# Tuning a minibinder against a DUF4309 protein

The target is a DUF4309 domain-containing protein from Shimazuella alba.

Target sequence: MIIGIHKNRIIDIRYFNPILQKITLEQLKDAGIPDKEYDHMNLDQHFVVYHMGKYKLRMVFPKPTADVPSPNLISVSLVDINYAS

Starting binder: MSPFGRLLRNLGKLADALMNIAADAENSEEYFDDFFDYFDPATGEFTFDFDGYYTGDEDEDIKYAPVGPSSPIAKIFLKVLAIFFKFLLKKKKQ

Backbone model:
Amino acid sequence: MIIGIHKNRIIDIRYFNPILQKITLEQLKDAGIPDKEYDHMNLDQHFVVYHMGKYKLRMVFPKPTADVPSPNLISVSLVDINYAS
Amino acid sequence: MSPFGRLLRNLGKLADALMNIAADAENSEEYFDDFFDYFDPATGEFTFDFDGYYTGDEDEDIKYAPVGPSSPIAKIFLKVLAIFFKFLLKKKKQ
């Protein structure tokens, strides 16, 4: 687990554990419509974001492809909603 | 409000408690991480690129540090995730 610190405040908490791979992109999106969904500019990563009041839950997947349209979750972050705007 | 919307709202209240505890825990010795949870001994590298998950809008003054699973931060965050994923898995069984 990794924390991001800005001006002595924790503004980001990231979790990387293989147990996350039990969750697929399809399962996540079936639970509810994301507030944001987009690709990383440079890396092979796909982001799904849910707003949680003052915070956002950012889910990271590999980019969906024709061969693997519903990839497995690789990372979860809890981020201050006003950060990384 | 949908059941999913209520879940997210309630998890947001839990996250407020997490961030307040995380600020206090940074001033405590429980801030330390378990380095081996993120380090691959076979390659000698971290499992994920810390900077590769954020591009563009992040403030360059952000410092990233690992946190062990026994810390108050980790415990509360894992509770948030467990509640969220229980909701996901419950829906799949239908």

All structures and effects here come from computation, not experiment.

## The strand and its approach loop

The first candidate has tryptophan in place of the binder's strand residue Tyr64 and lysine in place of Leu78 in helix 3. It shows better predicted binding and becomes the template for further mutations. Trp64 keeps tyrosine's neighbours, target Ile2, Ile3, Gly4, Asp12 and Arg14, but drops the hydrogen bonds to the last two, so a broad ring may matter more than a hydroxyl. Lys78 stays against target Tyr15. Either mutation could be responsible.

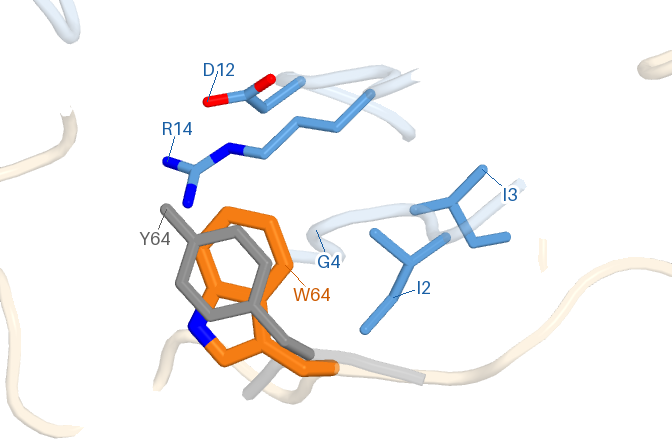
Tryptophan in place of Tyr64 beside target Ile2, Asp12 and Arg14, with the old side chain gray, the new one orange and the target blue. The close-ups each come from a single predicted structure, whose polar contacts are dashed; the text counts only contacts that most of the models share.

Valine in place of both Ile62 in the loop and Leu88 in helix 3 renders the binder more potent in the prediction, and both carry forward. Val62 adds target Tyr83 to Gly4 and Ile11, while Val88 adds target Gln27 to Leu28 and Ala31. The pose shifts, so the shorter side chains perhaps let the whole binder settle differently.

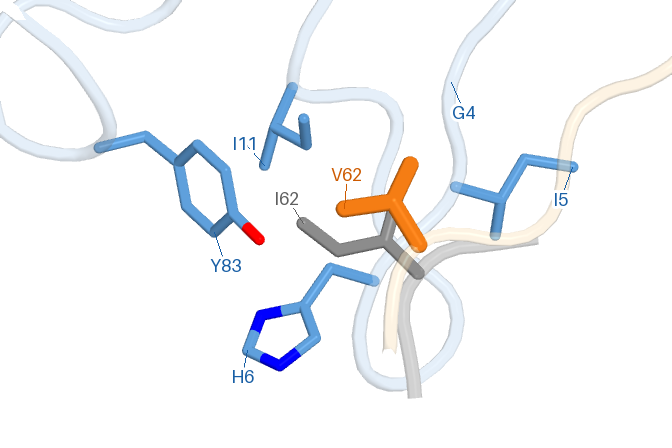
Valine in place of Ile62, near target Gly4, Ile11 and Tyr83.

## The helices and the loop

With serine in place of Ala15 in helix 1 and alanine in place of Ile73 in helix 3, the binder is expected to bind much as before, and the template stands. Ser15 occupies alanine's spot against target Tyr55 and Leu78. Ala73 loses target Ile3 and only grazes Ile10, though new contacts around the end of helix 1 may compensate.

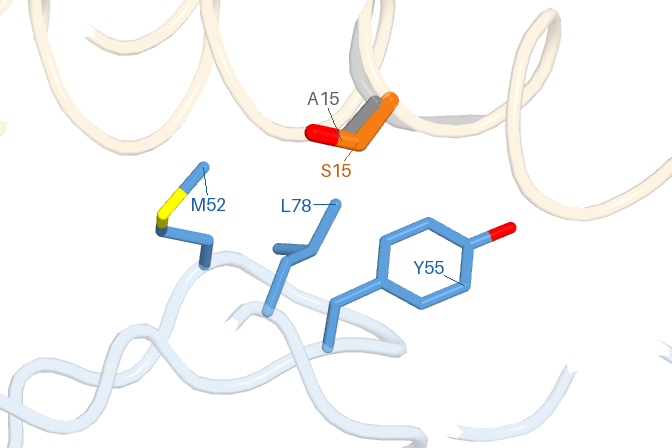
Serine in place of Ala15, by target Met52, Tyr55 and Leu78.

Next come valine in place of Leu18, lysine in place of Glu26 and tyrosine in place of Asp59. The model reports improved binding, and all three enter the template. In the loop, aspartate touches only target Tyr83; tyrosine also reaches Ile11 and hydrogen-bonds to Asp12. Removing an acid near that aspartate plausibly helps, though the mutation is not isolated. Val18 retains target Ile13, and position 26 has no lasting contact either way.

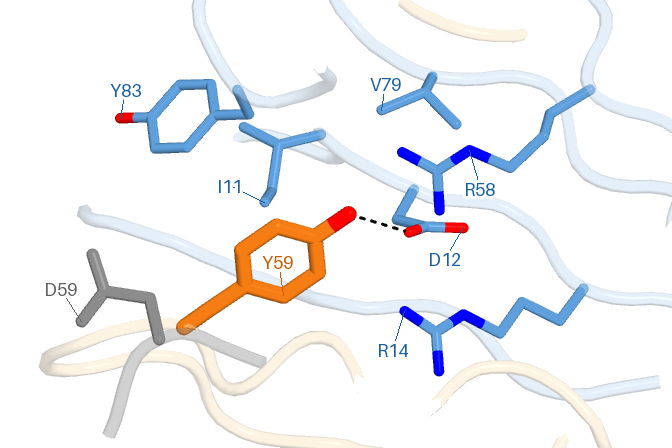
Tyrosine in place of Asp59, among target Ile11, Asp12 and Tyr83.

The helix 3 variant with isoleucine in place of Leu81, asparagine in place of Phe84 and phenylalanine in place of Leu89 shows poorer predicted binding and is dropped. Phe84 lies in a hydrophobic patch of target Leu28, Tyr50, Leu57 and Met59, which small, polar asparagine vacates. Ile81 also loses target Val76. Phe89 extends to target Gln27, Leu28 and Ala31, apparently without making up the difference.

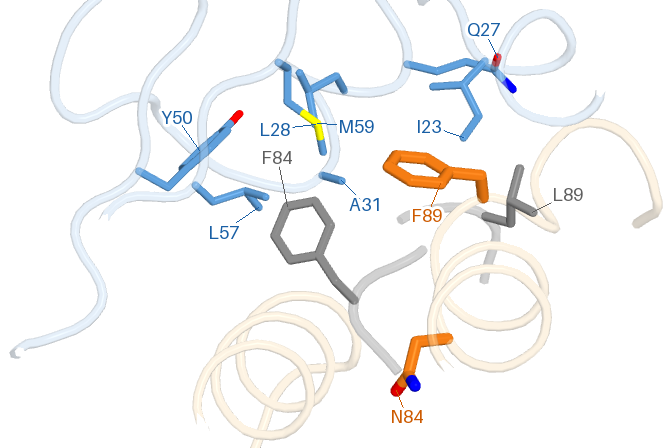
Phenylalanine in place of Leu89 and asparagine in place of Phe84, near target Ile23, Leu28, Tyr50 and Met59.

Serine in place of Ala15, now with aspartate in place of Gly56, leaves the computed potency about the same, and neither is kept. Ser15 again preserves alanine's contacts. In the loop, Asp56 only brushes target Arg14 and forms no salt bridge.

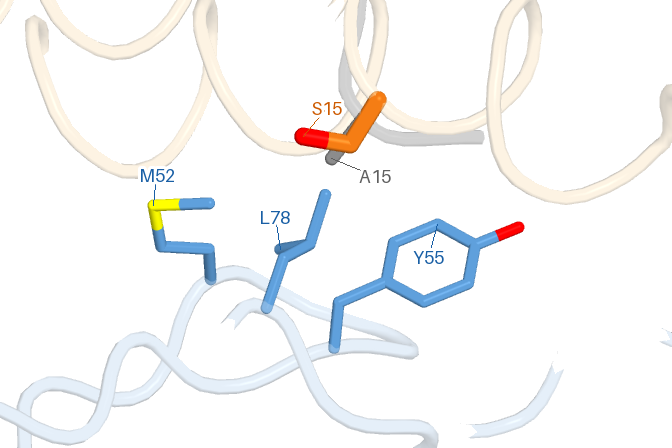
Serine in place of Ala15, next to target Tyr55 and Leu78.

With serine in place of Val18, leucine in place of Ala65 and glutamate in place of Ile73, the binder is predicted to bind less avidly, so the template stays. Leu65 keeps the strand's backbone bond to target Ile3 and gains Ile5. Ser18, however, scarcely reaches target Ile13, and Glu73 loses Ile3 while setting a charge beside Ile10. Polarity against these isoleucines is a likely cost.

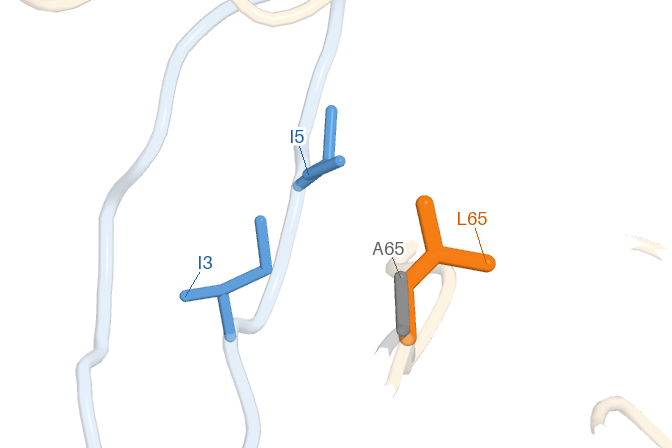
Leucine in place of Ala65, alongside target Ile3 and Ile5.

For valine in place of both Ala15 and Asp57, the model gives severely impaired binding, and the pair is discarded. Val57 trades the loop's salt bridge with target Arg58 for nonpolar contact with Phe47 and Arg58 and a backbone bond to Arg14. Val15 keeps its neighbours, but binder Val18 and Met19 both lose target Ile13. The lost charge pair and crowding under helix 1 could each contribute.

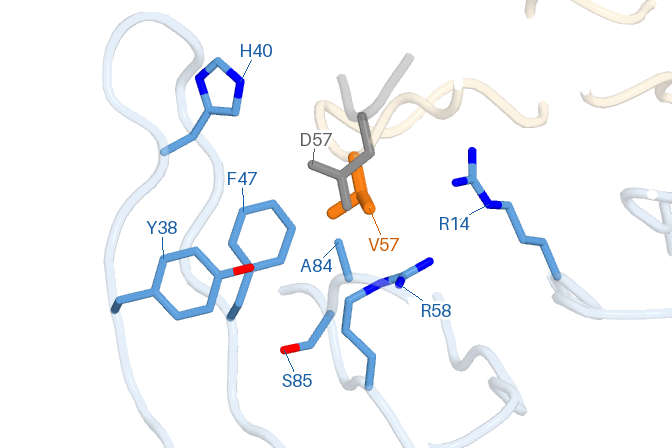
Valine in place of Asp57, near target Arg14, Phe47 and Arg58.

## The central hydrophobic surface

The variant with phenylalanine in place of Ala15, alanine in place of Thr55 and tyrosine in place of Phe77 shows far poorer predicted binding and is set aside. All three add contacts: Phe15 with target Ile13, Ala55 through its backbone with Arg14 and Arg58, and Tyr77 through hydrogen bonds to the backbone of Ile13, Val76 and Leu78. Yet binder Val18, Met19 and Ile73 each lose an isoleucine contact. The added bulk may wedge the helices away, and burying a hydroxyl can cost more than its bonds repay.

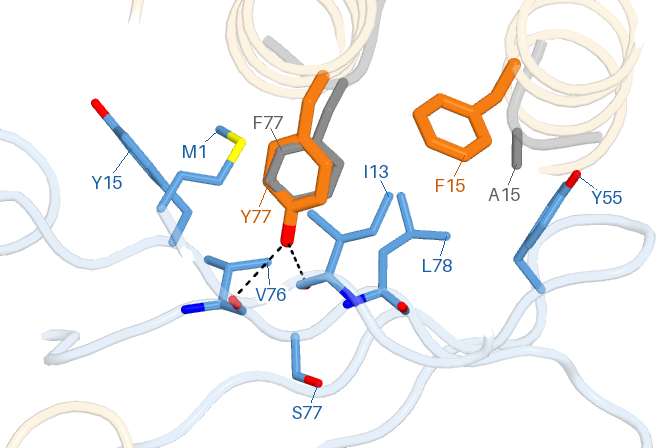
Tyrosine in place of Phe77 and phenylalanine in place of Ala15, with target Ile13, Tyr55, Val76 and Leu78.

Arginine in place of Phe77 with methionine in place of Lys91 renders the binder far less potent in the model, and neither is retained. Met91 touches target Ala31 just as lysine does. Arg77 keeps target Met1, Ile13 and Tyr15 but loses Leu78, and binder Lys78 loses its contacts too. A charge in this greasy site is the likelier culprit.

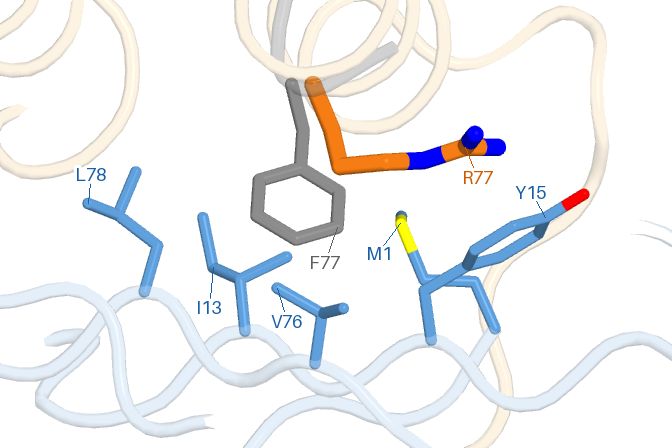
Arginine in place of Phe77, among target Met1, Ile13, Tyr15 and Leu78.

With phenylalanine in place of Ala15 and leucine in place of Val67, the binder should bind less avidly by the prediction, leaving the template unchanged. Just past the strand, Leu67 preserves valine's contacts with target Met1 and Ile3. Phe15 again reaches target Ile13 while binder Val18 loses it, and binder Met19 loses target Ile11 and Leu78. The repetition suggests that position 15 has little spare room.

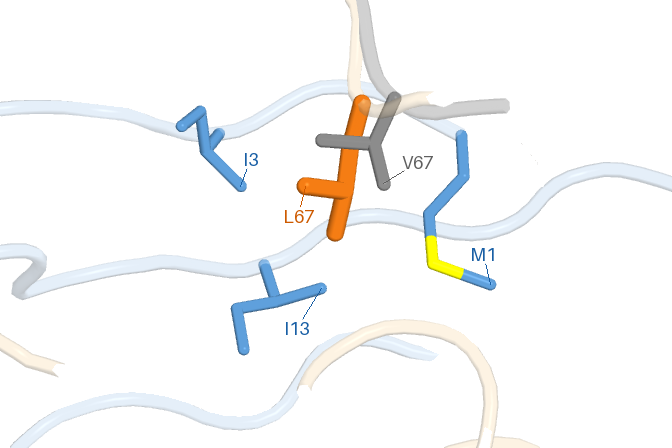
Leucine in place of Val67, by target Met1, Ile3 and Ile13.

## The patches around target Met59 and Met52

Valine in place of Pro66, with leucine in place of both Val67 and Phe85, gives impaired binding in the model and is not adopted. Position 66 stays peripheral, and Leu67 keeps its backbone bond to target Met1 but loses the side-chain contact. In helix 3, Phe85 spans target Ile23, Met59, Leu73 and Val76, whereas leucine reaches only Ile23. Hydrophobicity without the ring's reach seems insufficient.

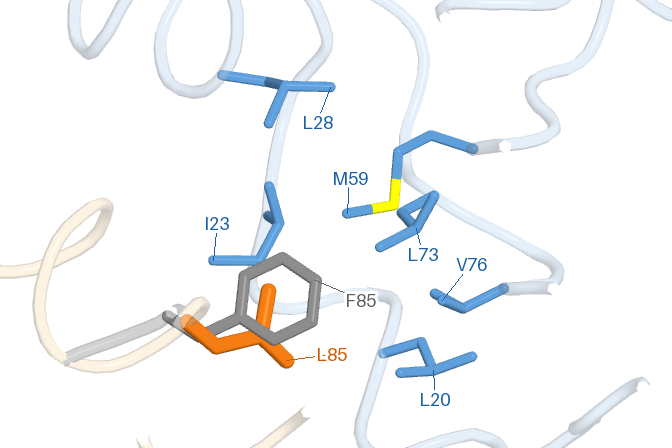
Leucine in place of Phe85, facing target Ile23, Met59, Leu73 and Val76.

The variant with glutamine in place of both Asn20 and Phe85 shows much poorer predicted binding and is also dropped. Position 20 in helix 1 loses only a glancing touch with target Tyr55. Gln85 keeps target Ile23 and bonds to the backbone of Ile19, but abandons Met59, Leu73 and Val76 as leucine does. Helix 1 also sheds hydrophobic contacts, perhaps deepening the loss.

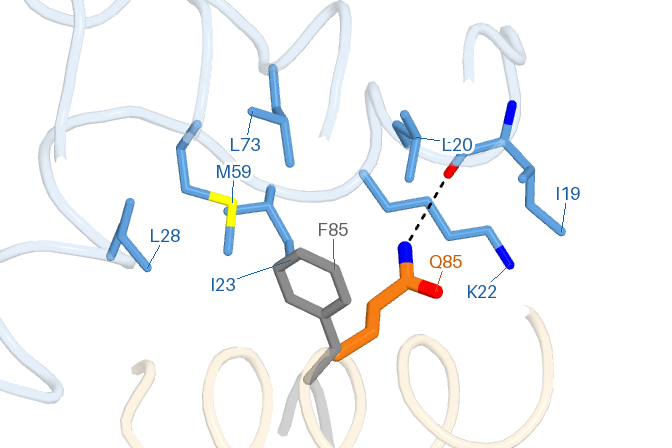
Glutamine in place of Phe85, near target Ile19, Ile23, Met59 and Leu73.

Tyrosine in place of Leu8, alanine in place of Leu11 and isoleucine in place of Leu89 render the binder far less potent in the computation, so the template holds. In helix 1, Tyr8 leaves target Tyr50 for Met52 and Gly53, Ala11 offers Met52 less surface, and binder Asp16 loses its salt bridge to target Lys54. Ile89 loses target Ile23. The blame cannot be apportioned.

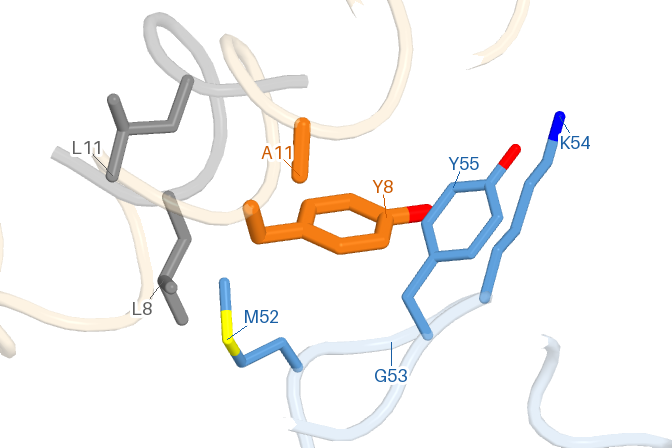
Tyrosine in place of Leu8 and alanine in place of Leu11 near target Met52 and Gly53, with the old binder laid onto the new pose.

With asparagine in place of Leu8 and tyrosine in place of Phe84, the binder is expected to bind far less avidly, and neither carries forward. Asn8 only skims target Tyr50, while Tyr84 keeps Leu57 and Met59 but loses Leu28 and Tyr50. Both helices thus loosen their hold on Tyr50, which suggests this patch prefers wholly nonpolar partners.

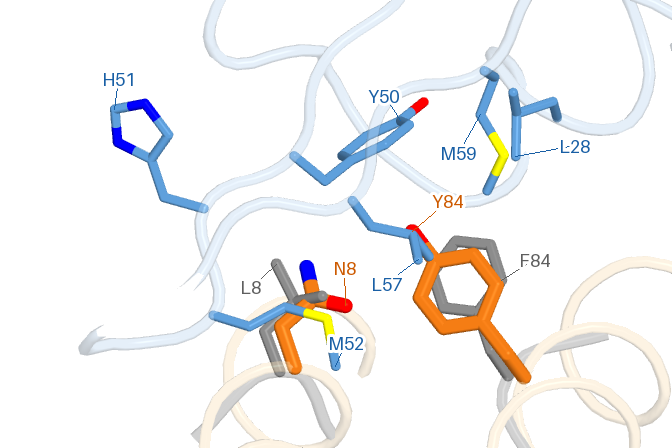
Tyrosine in place of Phe84 and asparagine in place of Leu8, around target Leu28, Tyr50 and Met59.

## The edges of the interface

For serine in place of Gly12 and alanine in place of Lys92, the model reports improved binding, and both join the template. Glycine hardly meets the target, whereas Ser12 rests against target Met52. Ala92 keeps lysine's contact with target Gln27. Filling a small gap may help, as may replacing glycine within a helix, but the two mutations are not separated.

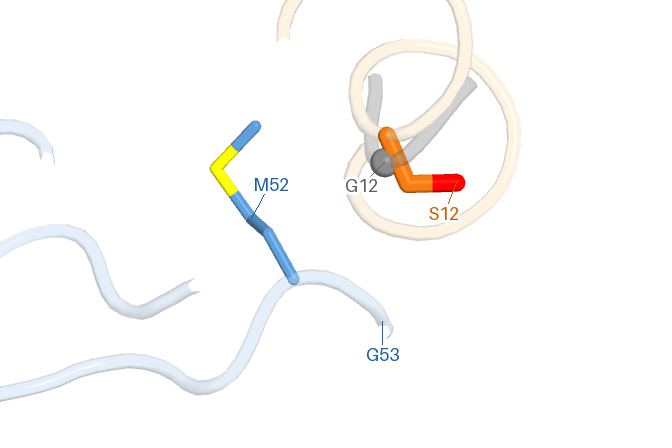
Serine in place of Gly12, beside target Met52 and Gly53.

The variant with glycine in place of Asp33 and isoleucine in place of Lys91 shows essentially unchanged predicted binding, and the template is retained. Loop position 33 makes no stable contact with either residue, and Ile91 meets target Ala31 as lysine does.

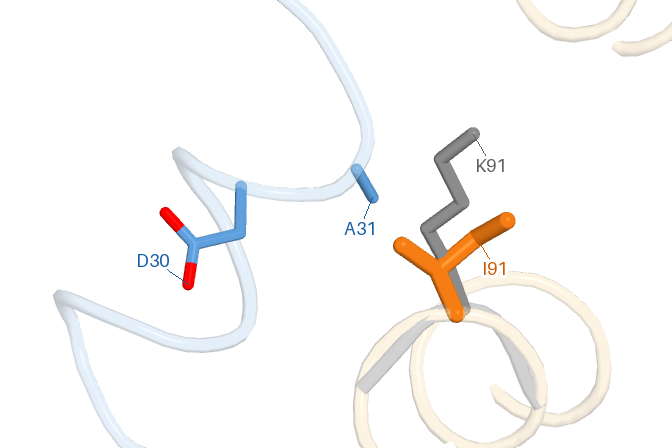
Isoleucine in place of Lys91, near target Asp30 and Ala31.

## What the target favors

The best design, predicted to bind far better than the start and with a confidently modelled interface, carries Ser12, Val18, Lys26, Tyr59, Val62, Trp64, Lys78, Val88 and Ala92.

Final binder: MSPFGRLLRNLSKLADAVMNIAADAKNSEEYFDDFFDYFDPATGEFTFDFDGYYTGDEYEDVKWAPVGPSSPIAKIFKKVLAIFFKFVLKKAKQ

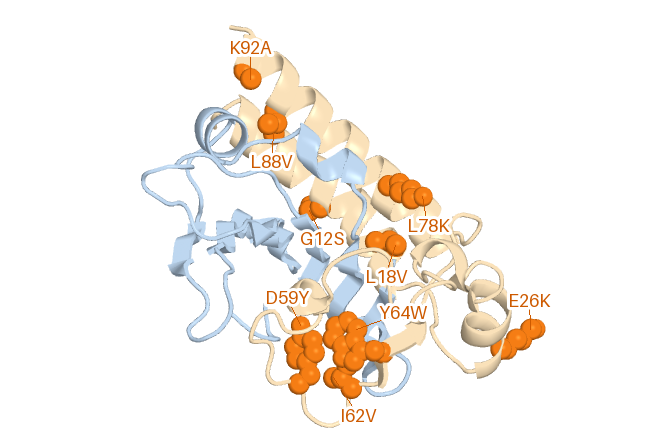
The final complex, with the target pale blue, the binder pale orange and side chains that differ from the start as orange spheres.

Mutations always come in groups here, so individual preferences remain inferences. The predictions favor phenylalanine at binder positions 77, 84 and 85, covering the hydrophobic surface from target Ile13 and Tyr15 to Tyr50, Met59 and Leu73. In helix 1 they favor leucines at 8 and 11, small residues at 12 and 15, and nonpolar side chains at 18 and 19.

Binder residues 63, 65 and 67 pair by backbone with target Ile5, Ile3 and Met1, with a broad aromatic at 64. The preceding loop does best with an acid at 57 facing target Arg58, tyrosine at 59 facing Asp12, and compact valine at 62. Valine also suits binder position 88, while 33 and 91 appear tolerant.

The predictions argue against bulk at binder position 15 and against shrinking the three phenylalanines or making them polar, even when the replacement gains hydrogen bonds.